Side-chain swaps in a nanobody against an archaeal winged helix-turn-helix protein

The target is a winged helix-turn-helix domain-containing protein from Candidatus Bathyarchaeota, possibly just one domain of it. Its site combines helical surface with neighboring loops.

Target sequence: MSLEDYAKSKLWPILVETVHALIMYTHHKTYTEEVILSEKPDVKPNELAAQLGIPLGEALVILHELEKQVK

Starting nanobody: QVQLQESGGGLVQAGGSLRLSCAASGRTISTYNVGWFRQAPGKEREFVAAVMGPDGRAYNADSVKGRFTISRDNAKNTVSLQMNSLKPEDTAVYYCAAEGYDSSAGGYSGYWGQGTQVTVSS

Modelled complex:
């Protein structure tokens, strides 16, 4: 299932709200943007989740948001 | 359950140094994401620094880069924040926070400490 397919789910807004409530979400997103993507621009959600020790749902939201911010 | 206790806060002159410590009990935090946040009166809580869970890398907010150093001591189950070249703007309550998988808590869980006051006088 692609990142775009996840984002089309009716559950996506619920996941986003839950992820944004995680203590370290903002830091994990910044670290992903500044460090992880510099080292591995094509990192997959499951790889990000494993590397940071975070839930897949947080990784999905982070990568989706950063993809949208690339402009 | 994880309990976090901060220590090392206090009053210090601008340009001085303090070392904060966050001691964890109840569960080993060696694979957790552990960080420091701070909140000044009338301001939102802001991220300061963290150690990444499994790989142990440190990341600092831009406002403290070059001045603060975070480290994790797995043998002591603690995370420390060395704060150098302190400025009055660093005055805040500093909170330790940890996130990680905790099967006794039903999965991925987050915990906050009580906070320790740091006051930097000019």
């Amino acid at each position: 299932m692609s990142l775009e397919d996840y984002a089309k789910s009716k559950l996506w807004p619920i996941l986003v709200e839950t992820v944004h409530a995680l203590i370290m979400y903002t830091h994990h997103k910044t670290y992903t943007e500044e460090v992880i993507l510099s080292e591995k621009p094509d990192v997959k959600p499951n790889e990000l989740a494993a590397q940071l020790g975070i839930p897949l749902g947080e990784a999905l939201v982070i990568l989706h948001e950063l993809e949208k911010q690339v402009k | 359950q994880v309990q976090l206790q901060e220590s090392g806060g206090g009053l210090v002159q601008a340009g001085g140094s303090l070392r904060l410590s966050c001691a964890a009990s109840g569960r080993t935090i060696s694979t957790y994401n552990v960080g420091w946040f701070r909140q000044a009166p009338g301001k939102e809580r802001e991220f300061v620094a963290a150690v990444m869970g499994p790989d142990g890398r440190a990341y600092n907010a831009d406002s403290v880069k070059g001045r603060f150093t975070i480290s994790r001591d797995n043998a002591k189950n603690t995370v420390s924040l060395q704060m150098n070249s302190l400025k009055p703007e660093d005055t805040a309550v500093y909170y330790c926070a940890a996130e990680g998988y905790d099967s006794s808590a039903g999965g991925y869980s987050g915990y906050w400490g009580q906070g320790t006051q740091v006051t930097v006088s000019s």

Nothing here is measured in a laboratory: structures and outcomes alike are computed. Numbering is sequential along each chain, without an antibody scheme. Every swap is in the binder, and each variant is made from and compared with the template, the best design so far.

(1) Y to G at position 59, in CDR2, leaves predicted binding about level with the template. Y59 packs against target T30, Y31 and E34 and hydrogen-bonds to E34, whereas glycine only grazes target H27. The tyrosine's contacts seem dispensable, but the swap is not kept.

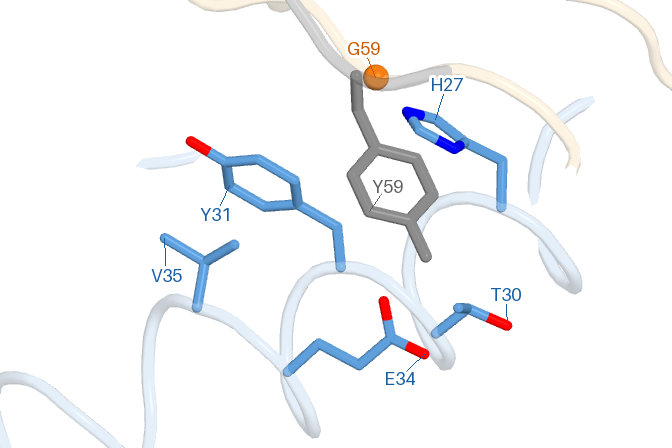
Y to G at position 59 near target H27, T30, Y31 and E34, with the old side chain gray, the new orange and target residues blue. Throughout, dashed lines are the polar contacts of just the one model drawn; the discussion ignores those that don't recur across predictions.

(2) The predicted effect of three CDR3 swaps, Y to F at position 108, G to R at 110 and Y to R at 111, is much weaker binding. Y108 rests on target L22, I54 and P55, while the other two skim target I23. The variant has no reliable modelled placement. Arginines may suit this nonpolar patch poorly, though no swap is isolated.

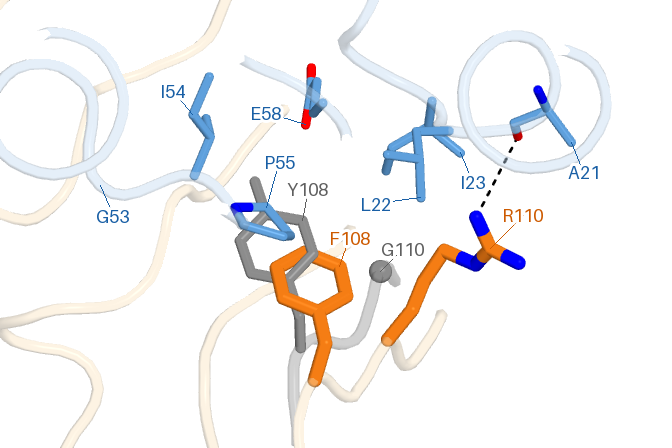
Y to F at position 108 and G to R at 110, with target L22, I23, I54 and P55.

(3) Together, R to H at position 57 (CDR2), E to W at 99 and Y to L at 111 (both CDR3) appear in the prediction to compromise binding severely. In the template, R57 forms a salt bridge with target E39, and E99 hydrogen-bonds to the backbone of target I23 and M24. Losing either could matter, but the variant gives no dependable complex to inspect.

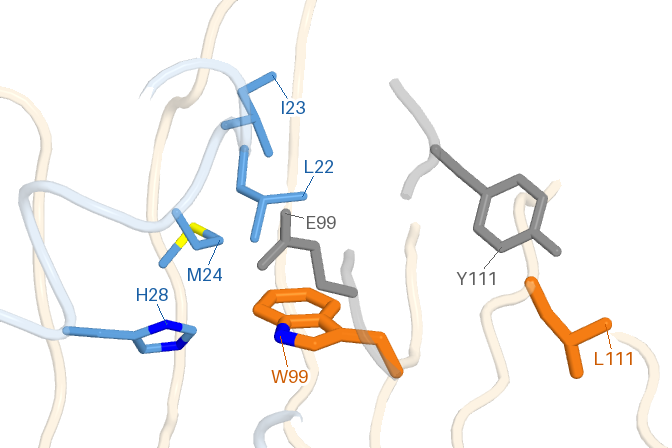
E to W at position 99 and Y to L at 111, with target L22, I23 and M24.

(4) Y to H at position 59 is a predicted improvement. The smaller ring keeps the hydrogen bond to target E34 and packs against target H27 and Y31, leaving T30. It may fit this helical face better. This variant becomes the template.

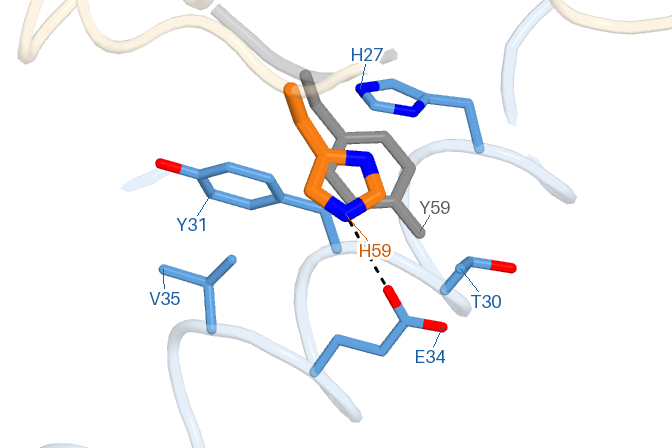
Y to H at position 59, with target H27, T30, Y31 and E34.

(5) With N to D at position 33, in CDR1, binding is expected to weaken. N33 touches target M24 and hydrogen-bonds to target H28 and the L52 backbone. Aspartate retains only the H28 bond, and its charge may be costly in a partly nonpolar setting.

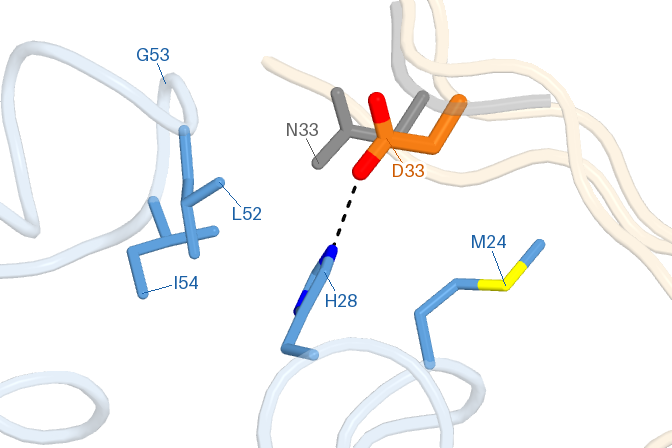
N to D at position 33, with target M24, H28 and L52.

(6) M to F at position 52, in CDR2, appears neutral in the model. Methionine lies against target H28, Y31 and L52, and phenylalanine adds H27. The extra contact brings no evident benefit, so M52 stays.

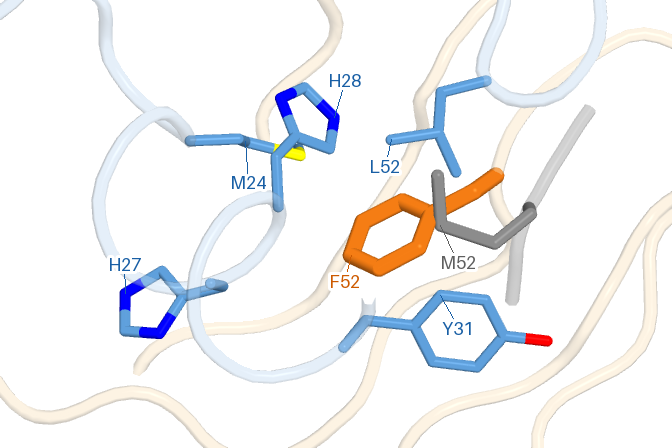
M to F at position 52, with target H27, H28, Y31 and L52.

(7) A to L at position 97, in CDR3, is a large predicted regression. Leucine packs against target I23 and M24, which alanine only brushes, but binder H59 loses its hold on target Y31 and E34. The added bulk may shift the binder across the site.

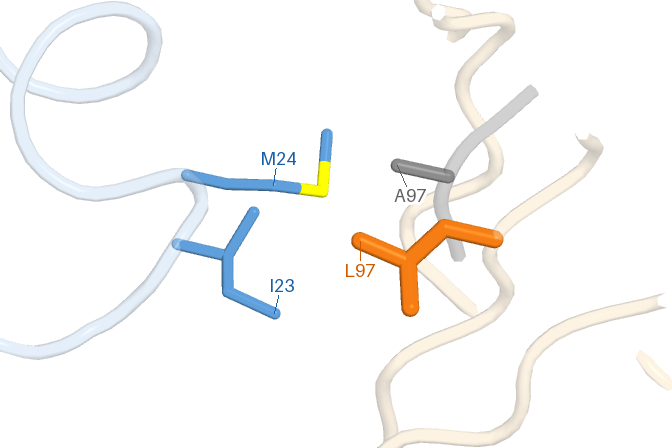
A to L at position 97, with target I23 and M24.

(8) The computed effect of N to L at position 33 is far weaker binding, with no trustworthy docked arrangement. Leucine cannot reproduce asparagine's hydrogen bonds to target H28 and L52, which suggests that the position needs a polar group.

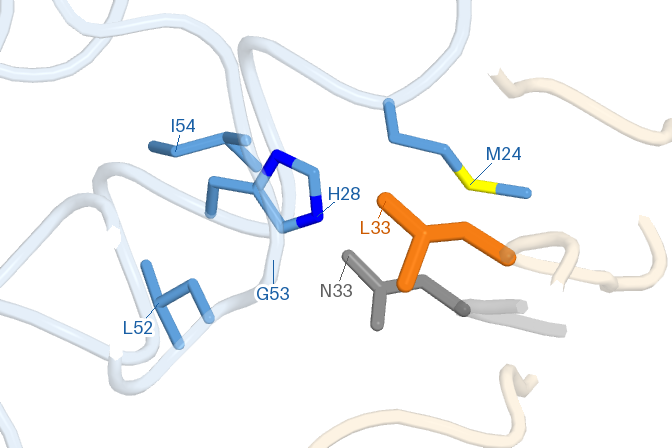
N to L at position 33, with target M24, H28 and L52.

(9) V to G at position 34, in CDR1, appears to reduce predicted binding. Both residues hardly reach target M24, so direct contacts do not explain this. Binder N33 and F37 lose their packing on M24, perhaps because valine supports the loop.

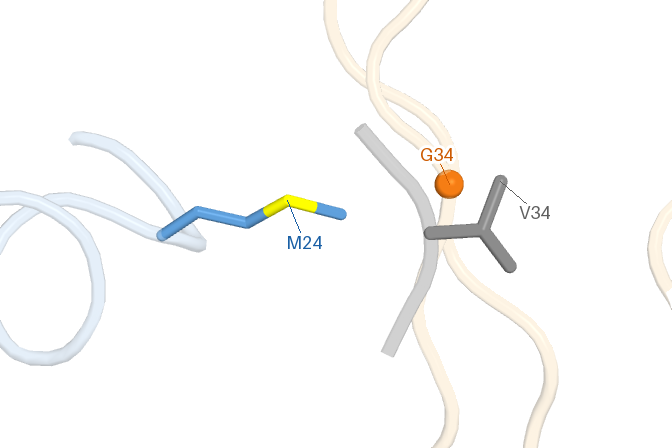
V to G at position 34, with target M24.

(10) N to S at position 33 improves on the template in the prediction. Serine gives up target M24 and the L52 backbone bond, but keeps the hydrogen bond to target H28 and packs against that ring. Binder F37 gains target I23 and H27, and binder D55 gains target Y31. A small, uncharged polar group may let the surfaces settle together. This is the new template.

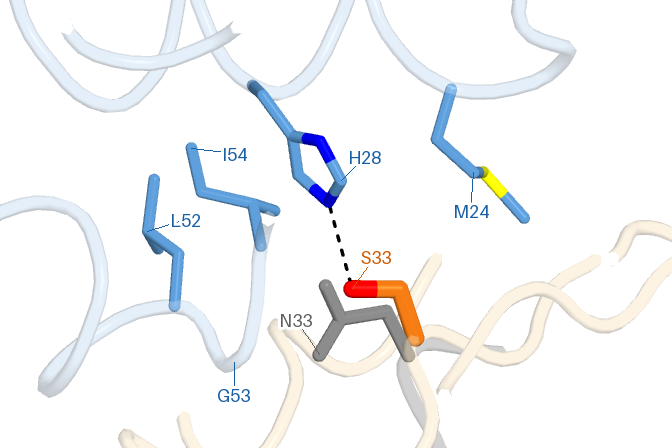
N to S at position 33, with target M24, H28 and L52.

(11) Y to L at position 101, in CDR3, is expected to make binding much weaker. Tyrosine covers target I54 and P55, while leucine reaches only P55. Binder D55 also loses hydrogen bonds to target Y31 and Q51, so the broad ring may steady the wider interface.

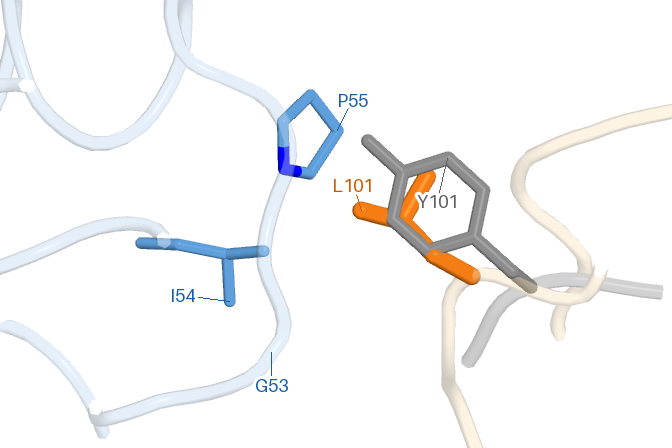
Y to L at position 101, with target G53, I54 and P55.

(12) G to R at position 35 (CDR1), A to M at 97 and Y to S at 101 appear jointly to damage modelled binding badly. No convincing complex emerges. Small residues beside target I23 and M24 are enlarged while the ring over target I54 and P55 is removed, and their effects cannot be separated.

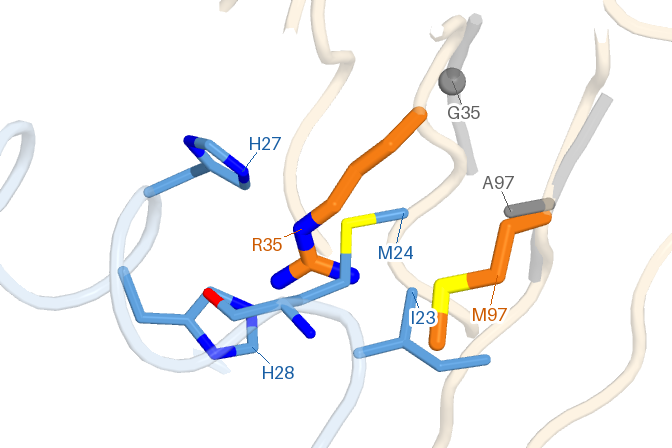
G to R at position 35 and A to M at 97, laid onto the earlier design's pose, with target I23, M24, H27 and H28.

(13) Combining S to A at position 33, M to W at 52 and H to Y at 59 gives a steep predicted decline. Alanine cannot hydrogen-bond to target H28, and tryptophan trades H28 for target L52. Y59 adds target H27 and T30, but binder P54 leaves target L52 and G53. Disengagement from H28 is one plausible cause.

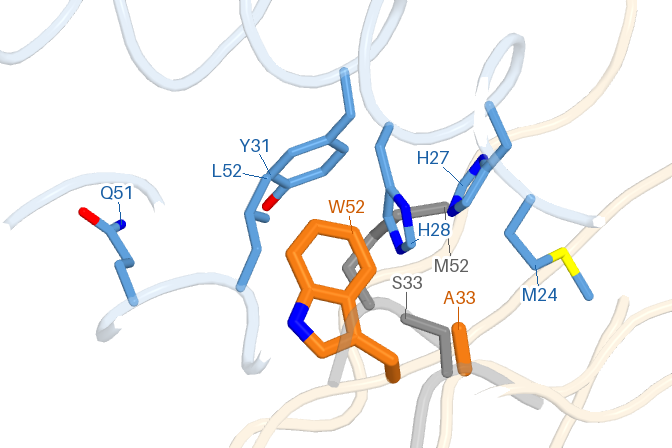
M to W at position 52 and S to A at 33, with target H27, H28, Y31 and L52.

(14) The expected effect of D to N at position 55 (CDR2), A to W at 97 and Y to F at 101 is much weaker binding. D55 hydrogen-bonds to target Y31 and Q51, whereas asparagine scarcely meets Q51. W97 presses on target I23 and M24, and F101 keeps target I54 and P55 while adding L22. Lost polar contacts or crowding could be responsible.

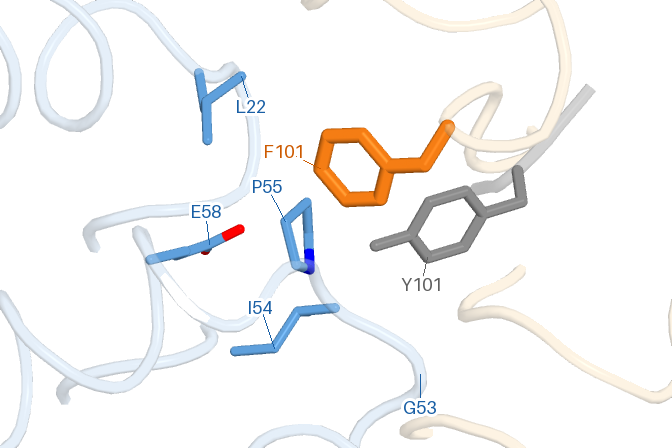
Y to F at position 101, with target L22, I54 and P55.

(15) In CDR3, A to S at position 98, Y to D at 101 and Y to A at 108 appear to cut computed binding sharply. Position 98 remains marginal to target I23. D101 makes no lasting contact and A108 only grazes target A21 and L22, so neither covers target I54 and P55. Uncovering this nonpolar patch probably contributes.

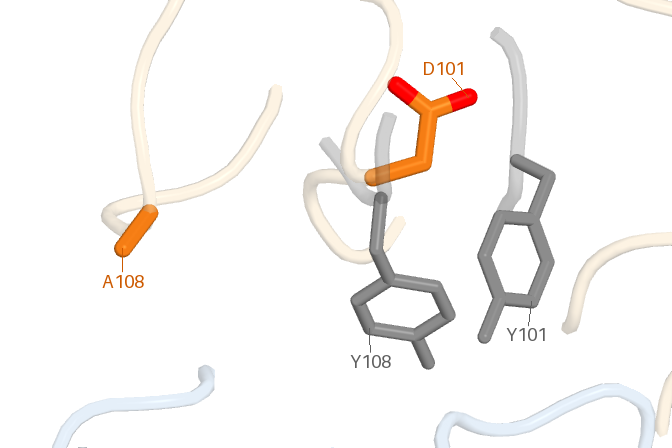
Y to A at position 108 and Y to D at 101, with the old binder laid onto the new pose and no target residue close enough to draw.

(16) Y to F at position 32 (CDR1), S to T at 33 and H to Y at 59 together give a predicted improvement. Position 32 has no persistent target contact either way. Threonine keeps the bond to target H28 and adds packing on target M24, plausibly through its methyl group. H59 touches only target Y31 in this template, and tyrosine regains T30 and the E34 hydrogen bond. No swap can be credited alone, and all three enter the template.

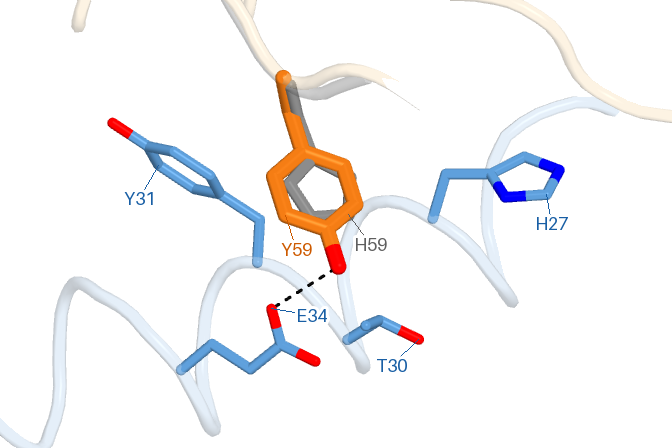
H to Y at position 59, with target H27, T30, Y31 and E34.

(17) With Y to I at position 59, predicted binding is neither clearly stronger nor weaker. Isoleucine packs against target H27 and Y31 without bonding to E34, again suggesting that this bond is optional. Y59 stays.

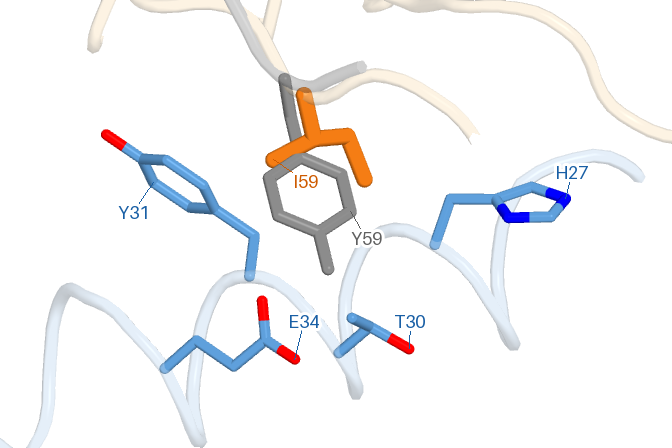
Y to I at position 59, with target H27, T30, Y31 and E34.

(18) R to Y at position 57 appears to compromise modelled binding heavily. Tyrosine still packs against target Y31, but loses the hydrogen bond to it and the salt bridge to target E39. Binder D55 loses its Y31 contacts too, suggesting that arginine anchors this part of CDR2.

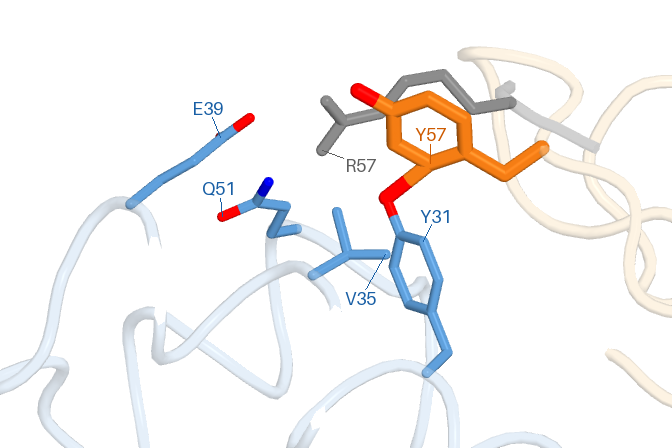
R to Y at position 57, with target Y31, V35, E39 and Q51.

The best design overall is variant 16, with a confidently modelled interface and far better predicted binding than the start. It differs from the start only by F32 and T33, since position 59 has returned to tyrosine.

Final sequence: QVQLQESGGGLVQAGGSLRLSCAASGRTISTFTVGWFRQAPGKEREFVAAVMGPDGRAYNADSVKGRFTISRDNAKNTVSLQMNSLKPEDTAVYYCAAEGYDSSAGGYSGYWGQGTQVTVSS

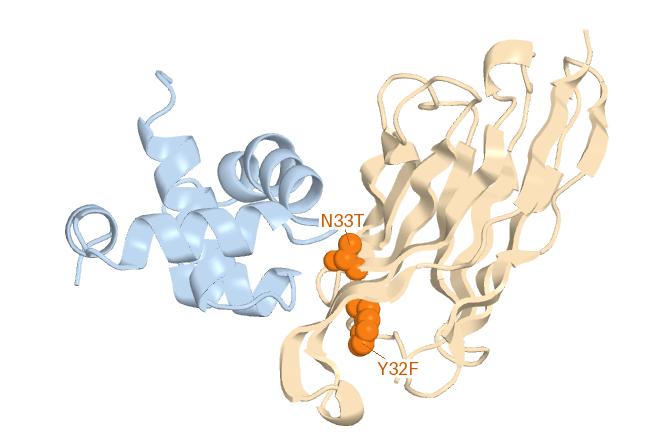
The final complex, target pale blue and binder pale orange, with side chains that differ from the start as orange spheres.

The predictions favor a small, uncharged hydrogen-bonding residue, serine or threonine, at binder position 33 facing target H28. They favor arginine at 57 to pair with target E39, and tyrosine at 101 over target I54 and P55. Binder D55, E99 and Y108 also carry the interface, contacting target Y31 and Q51, the I23–M24 backbone, and L22, I54 and P55 respectively, though each is changed only in combination. Framework F37, F47 and W112 supply untested aromatic packing around target I23, M24 and H27.

Position 59 tolerates varied side chains, and 52 accepts methionine or phenylalanine. The predictions disfavor aspartate or leucine at 33, glycine at 34, bulk at 97, and loss of either the charge at 57 or the ring at 101.